# Nanobody substitutions against a Streptomyces effector-associated domain 2-containing protein

Target sequence, possibly a single domain of the protein: MQTLVDELTLLDCVKDRGQRFEFVNAVAFGLDVELTYPDSTPRIDMMHLVRKVIHRPGGPEALIYAVRAVSGKDDAERIAAEAGIRTDGERPGPWPAPVFAEGVAQ

Starting nanobody (VHH) sequence: QVQLVESGGGLVQAGGSLRLSCAASGSNFRVHIMGWYRQAPGKQRDFLAVIFDSGRTNYADSVKGRFTISRDNAKNTAYLQMNSLKVEDTAVYYCAALVYQSSLRTYWGQGTQVTVSS

Modelled complex:
Amino acid sequence: MQTLVDELTLLDCVKDRGQRFEFVNAVAFGLDVELTYPDSTPRIDMMHLVRKVIHRPGGPEALIYAVRAVSGKDDAERIAAEAGIRTDGERPGPWPAPVFAEGVAQ
Amino acid sequence: QVQLVESGGGLVQAGGSLRLSCAASGSNFRVHIMGWYRQAPGKQRDFLAVIFDSGRTNYADSVKGRFTISRDNAKNTAYLQMNSLKVEDTAVYYCAALVYQSSLRTYWGQGTQVTVSS
Repeated sequence: MQTLVDELTLLDCVKDRGQRFEFVNAVAFGLDVELTYPDSTPRIDMMHLVRKVIHRPGGPEALIYAVRAVSGKDDAERIAAEAGIRTDGERPGPWPAPVFAEGVAQ
Repeated sequence: QVQLVESGGGLVQAGGSLRLSCAASGSNFRVHIMGWYRQAPGKQRDFLAVIFDSGRTNYADSVKGRFTISRDNAKNTAYLQMNSLKVEDTAVYYCAALVYQSSLRTYWGQGTQVTVSS
């Protein structure tokens, strides 16, 4: 958890206030949840974000996907490796998909 | 609430092209993120492409260079231009959007079938 907060805080997209909002929206999209944050320092905002999402199903992956979407592949792979989160290539994205049992019964 | 409607699917020969559309409708809403996914029979749903309201895009490696996502913010519509289609691109294609109306929510379309024949 500490390592993940430290690595996220160092990202340029988190340091920039406008890009930080985009990053949080990318995480929210991947988890289908409402996310808020203090809009304070990068570190405080990332501590709040990580605490809210790290224990949710798909939470760690959604963080890494958001890094990839906003900061790029190299940052995403580095942070995933350091945090012990899997980032294998053609895995389904961190964006959750609905289960098809209800809407796509063939 | 907000409704997403996909269109543009159909039957196409390998090597061909299709353009999918996903239009969001409702009252007093703002679309932050739009994305495209697909699901082939017996497989998990795959991410294809995403576009943010900033215009930033990201693609799955399997479609990079062949598929292009774009959006028209005035129409709240996202597009997926699919070129050099292959038989393995056969699937139901879904759009999704992160939308703010009274809260942030992700909405999904019902899907559109794309069939690529050899």

The site centred on a target helix bearing F21, E22, N25, A26 and F29. It extended to the acidic loop residues D32 and E34, to helical A69 and V70, and to a loop around W95. The nanobody met this surface with all three CDRs and part of its framework.

Structures and outcomes alike were computed, not measured, with each effect judged by comparing predicted interfaces. Numbering runs sequentially along each chain and follows no antibody scheme. Each mutant was made from the parent sequence, meaning the best design up to that point, and every substitution was in the binder.

1. The model suggested that R56->W, in CDR2, hindered recognition of the target. The arginine had formed a salt bridge with target E22 and rested against target V70, hydrogen bonding to its backbone. The mutant could not be placed reliably, but tryptophan has no positive charge, so losing the salt bridge was a likely cost.

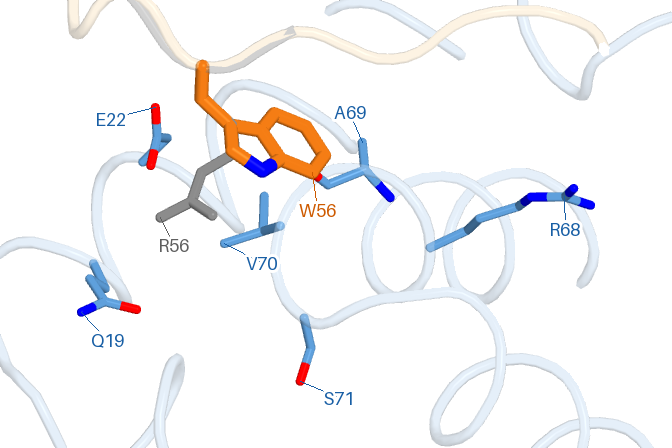
R56->W is overlaid on the parent's pose, with the old side chain gray, the new one orange, and target residues including E22 and V70 blue. Dashes in these pictures mark polar contacts in a single prediction; a bond that most other predictions lack is treated as absent in the text.

2. T106->D, in CDR3, was predicted to render the binder far less potent at binding than the parent sequence. The threonine had lain against target F29 and D32, with a hydrogen bond from its backbone to the latter. No dependable pose emerged for the mutant. A carboxylate probably suited neither the aromatic ring nor the neighbouring acid.

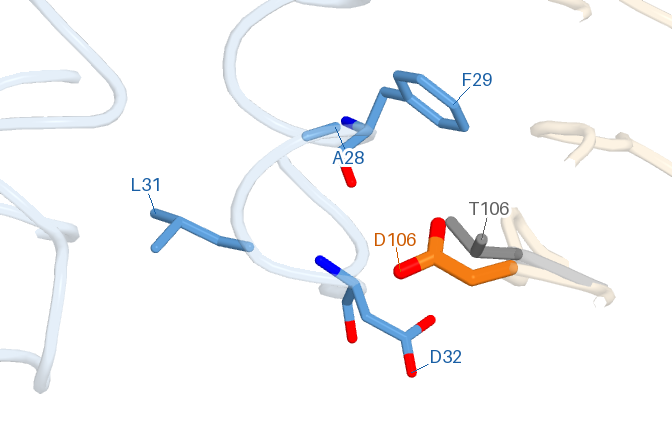
T106->D is overlaid on the parent's pose near target F29 and D32.

3. Carrying A96->F, at the base of CDR3, the binder was expected to attach far less firmly. The alanine had already been in contact with target F29, so a phenyl ring may have had no room there. The mutant's binding mode was too uncertain to confirm this.

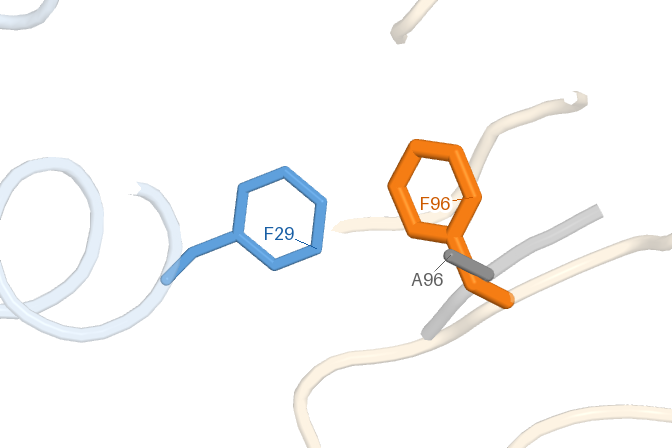
A96->F is shown beside target F29.

4. Modeling suggested that, upon S54->A in CDR2, the binder lost affinity for the target. The serine had hydrogen bonded to target E22. Although the new contacts could not be assigned, alanine differs only in lacking the hydroxyl, which implied that this bond was useful.

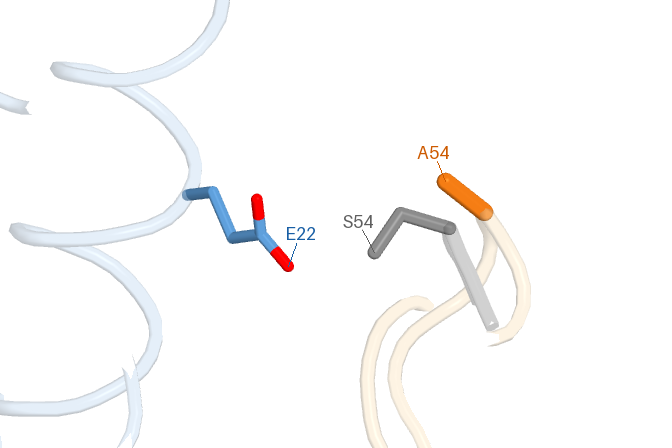
S54->A is shown with target E22.

5. In the model, I33->H, in CDR1, greatly hindered recognition of the target. The isoleucine had nestled against N25 and F29 on the target helix, whereas the mutant had no well-defined placement. A flat, polar imidazole was probably a poor replacement for a branched hydrocarbon there.

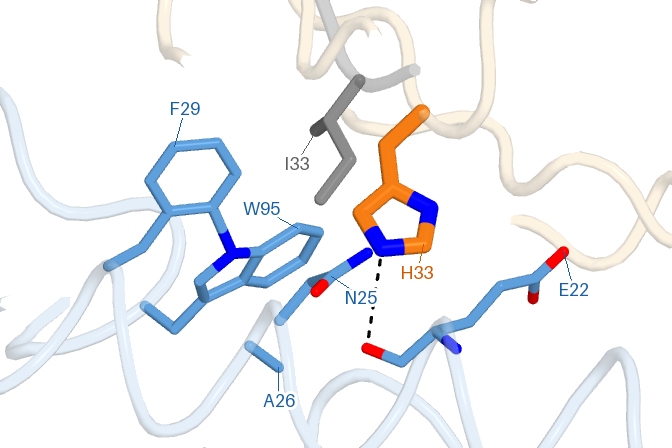
I33->H appears among target residues including N25 and F29.

6. I33->F was predicted to leave the binder far less potent at binding than the parent sequence. Whether anything replaced the isoleucine's contacts with target N25 and F29 was unresolved. Since phenylalanine is also nonpolar, hydrophobicity alone seemed insufficient, and size or shape probably mattered.

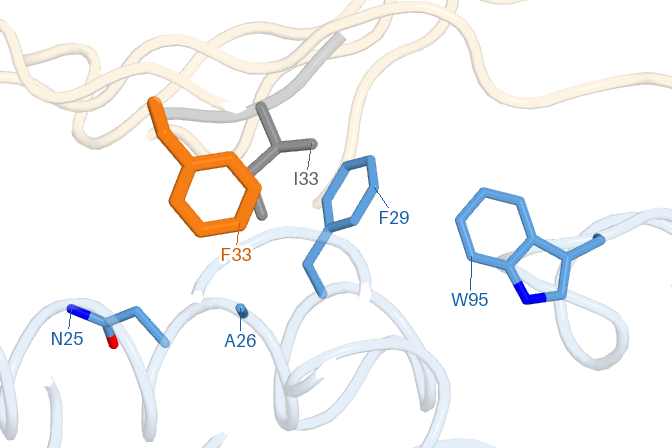
I33->F is drawn with target N25, A26, F29 and W95.

7. With S103->D in CDR3, the binder was expected to attach less firmly. The serine had only grazed target E34, and the mutant gave no trustworthy pose. Repulsion between the new aspartate and that glutamate was a plausible cause, as charges interact even without close packing.

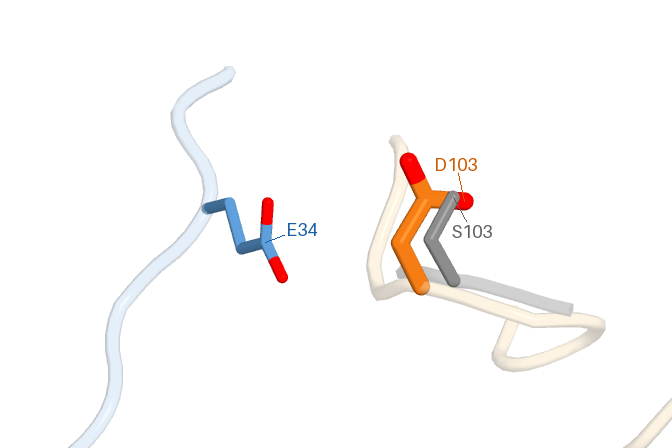
S103->D is shown near target E34.

8. Modeling suggested that, upon I33->Y, the binder lost much of its affinity. The fit of isoleucine against target N25 and F29 gave way to an uncertain arrangement. Tyrosine, like histidine and phenylalanine, brought a rigid ring to a spot that apparently called for a compact aliphatic group.

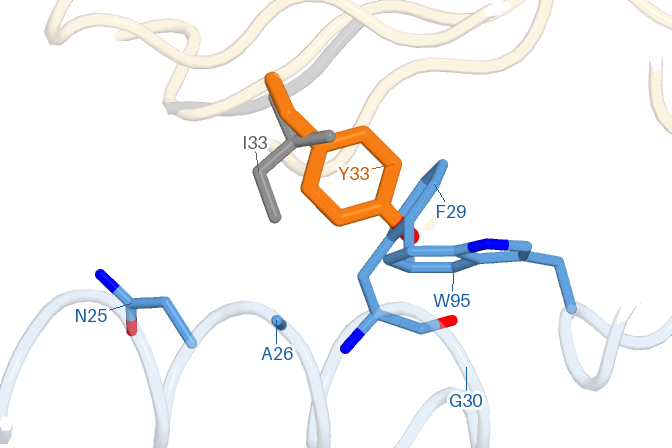
I33->Y is overlaid on the parent's pose near target N25, F29 and W95.

9. The model indicated that S54->N greatly hindered recognition of the target. Asparagine can donate a hydrogen bond, as the serine had to target E22, yet no reliable complex was obtained. Together with the alanine result, this suggested that the position needed both a donor and a small side chain.

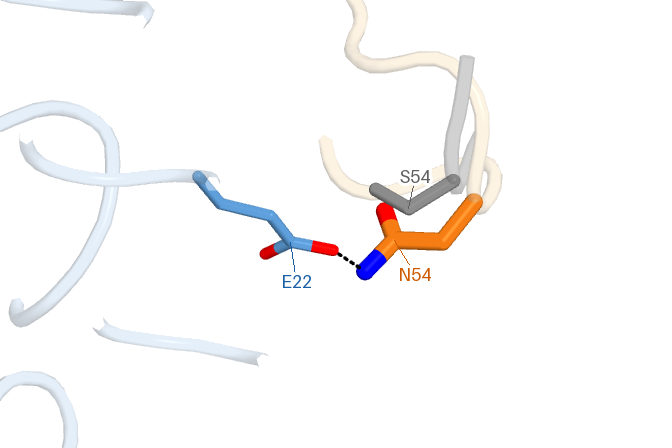
S54->N appears beside target E22.

10. I33->Q was computed to render the binder far less potent at binding than the parent sequence. The mutant's position on the target remained in doubt. Glutamine is flexible and has no ring, but its polar, longer chain probably could not match the way isoleucine fitted target N25 and F29. The starting design remained the parent sequence.

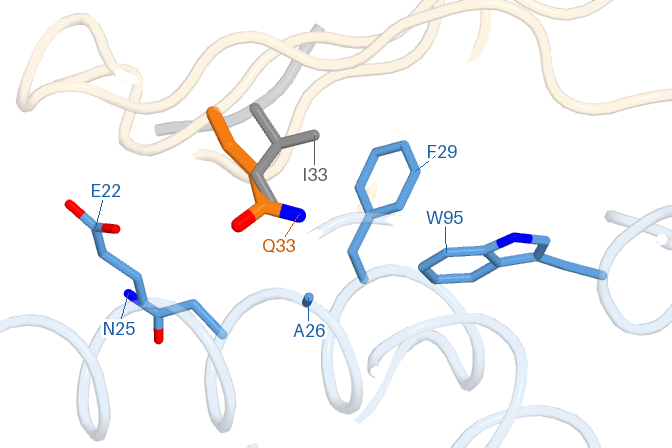
I33->Q is shown with target residues including E22, N25 and F29.

11. Carrying T106->V, the binder was expected to attach more firmly. Valine kept the threonine's contacts with target F29 and D32, including the backbone hydrogen bond. Exchanging a hydroxyl for a methyl preserves the branched shape, and the less polar surface probably suited the target's aromatic ring. This mutant became the parent sequence.

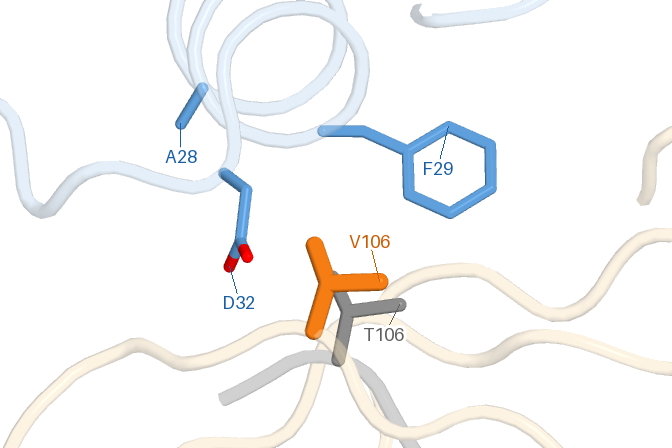
T106->V is drawn with target A28, F29 and D32.

12. Modeling suggested that, upon S103->T, the binder gained affinity. Serine and threonine both made only glancing contact with target E34, so the contacts did not explain the gain. Unlike aspartate, threonine keeps a neutral hydroxyl, and its branching may have steadied the loop. It was carried forward with T106->V.

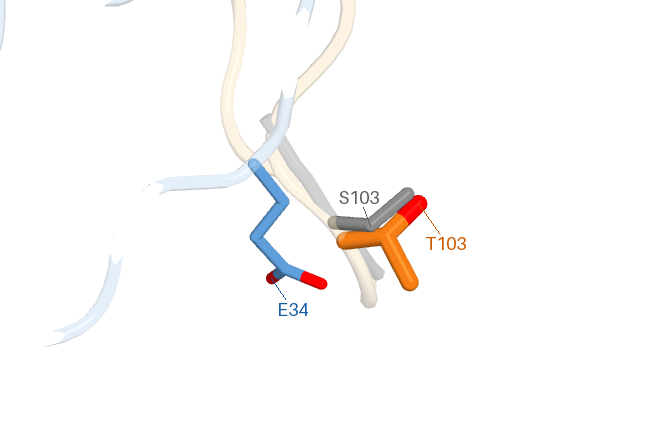
S103->T is shown near target E34.

13. The model suggested that R105->K, in CDR3, had little effect on recognition. Arginine had brushed target D32, while lysine lay against target E34. Binder H32 gained contact with target N25, binder V50 reached target F29, and binder T103 hydrogen bonded to target E34. However, binder F52 left target A69, binder L104 left target E34, and binder V106 lost its backbone hydrogen bond to target D32. These changes may have cancelled out, and the substitution was not kept.

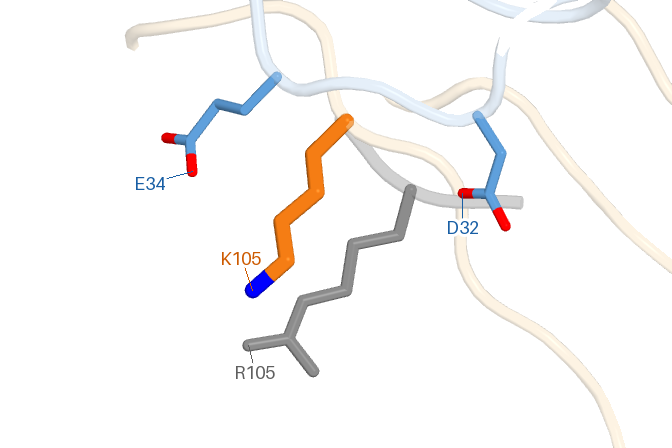
R105->K appears with target D32 and E34.

14. V106->M was predicted to make the binder far less potent at binding than the parent sequence. Valine had sat against target F29 and D32, but the mutant could not be positioned with any certainty. Methionine is nonpolar too, though longer and unbranched, so the site seemed to favor a compact side chain.

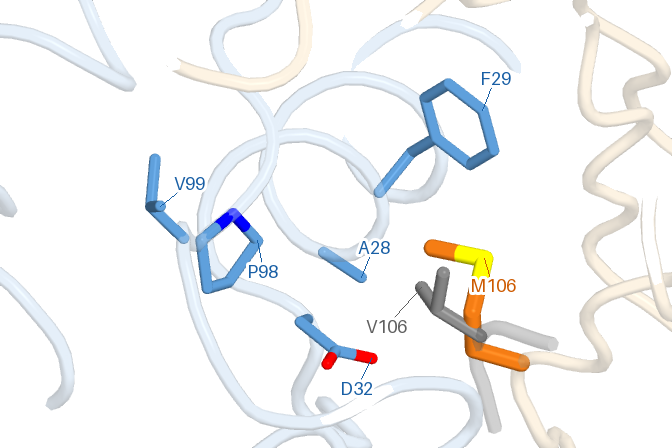
V106->M is shown among target residues including F29, D32 and P98.

15. Carrying H32->E, in CDR1, the binder was expected to attach more firmly. Histidine had touched target F21, whereas glutamate touched both F21 and N25, and the pose shifted. Binder V50 met target F29, binder L104 moved from target E34 to F21, and binder T103 hydrogen bonded to target E34. Binder F52 lost contact with target A69, and binder V106 lost its backbone hydrogen bond to target D32. Much of this had also accompanied R105->K without benefit, so the cause of the gain was unclear. The mutant became the parent sequence.

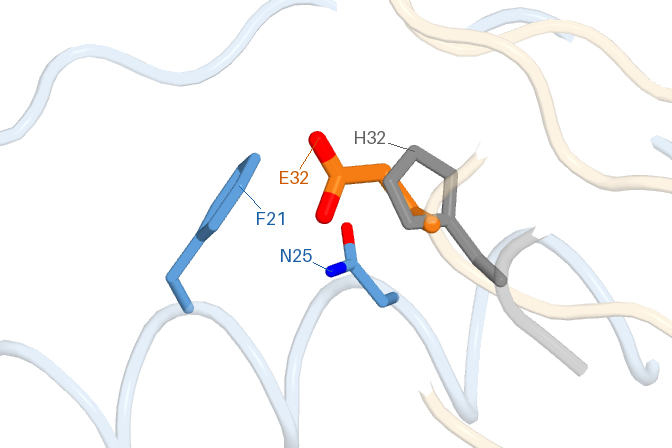
H32->E is drawn with target F21 and N25.

16. Modeling suggested that, upon R105->K in this new background, the binder roughly retained its affinity. Arginine had skimmed target E34, and lysine settled more fully against it. Both offer a positive charge near the acidic loop, which may have made them interchangeable. The parent sequence kept its arginine.

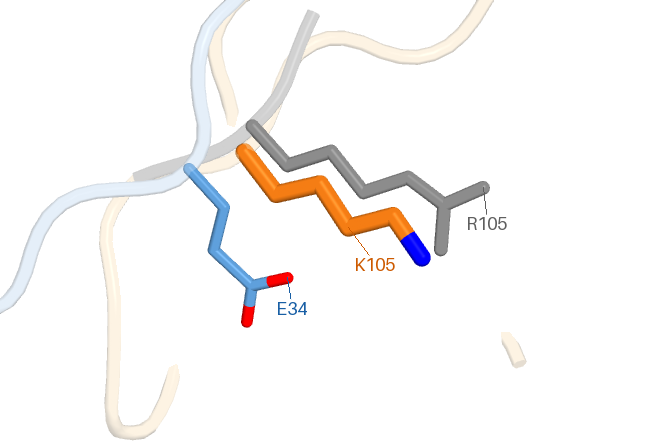
R105->K is shown beside target E34.

17. In the model, S102->G, in CDR3, hindered recognition of the target. Neither residue made lasting contact with it, and binder N58 even gained a hydrogen bond to the backbone of target A69, so the contacts did not account for the loss. Glycine may have made the loop too flexible. The serine was retained.

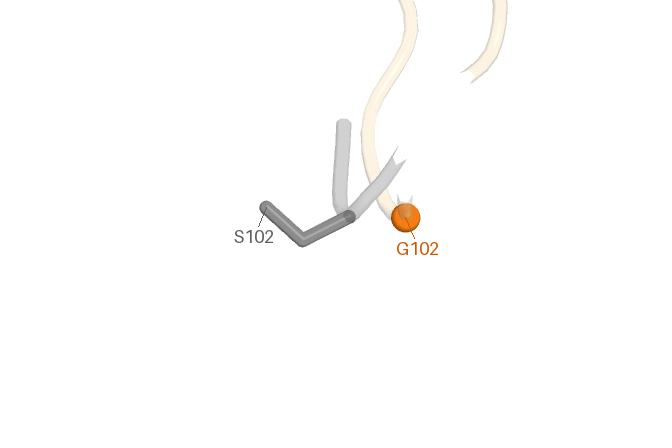
S102->G is shown with no target residue close enough to draw.

The best design combined H32->E, S103->T and T106->V. Its interface was modeled with confidence, and it was predicted to bind far better than the starting nanobody.

Final sequence: QVQLVESGGGLVQAGGSLRLSCAASGSNFRVEIMGWYRQAPGKQRDFLAVIFDSGRTNYADSVKGRFTISRDNAKNTAYLQMNSLKVEDTAVYYCAALVYQSTLRVYWGQGTQVTVSS

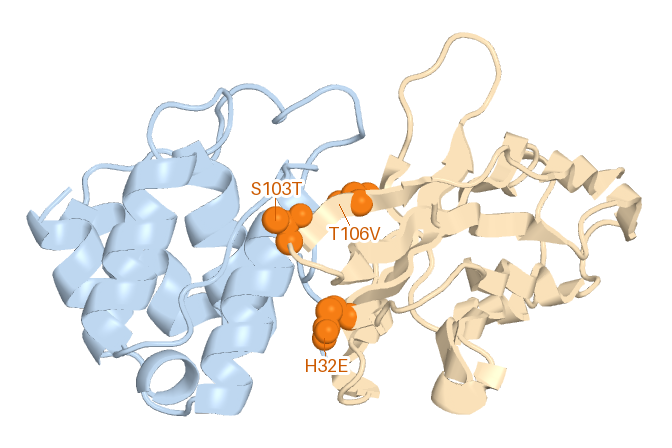
The whole final complex is shown with the target pale blue, the binder pale orange, and side chains that differ from the start as orange spheres.

Overall, the predictions favored a close-fitting, largely nonpolar surface around target F29, supplied by binder I33, Y37, V50, A96, L98 and V106. Among the residues tried, the preferred ones were isoleucine at 33, alanine at 96 and valine at 106. At target E22, the predictions favored a small hydrogen bond donor at binder position 54 and a salt-bridging arginine at 56.

Toward the edges, they favored glutamate at binder position 32, against target F21 and N25, and threonine at 103, beside target E34. Either arginine or lysine served at 105. They argued against rings or polar side chains at 33, extra bulk at 54, 96 or 106, loss of the hydroxyl at 54, tryptophan at 56, glycine at 102, and aspartate at 103 or 106, where the binder faced the target's acidic loop.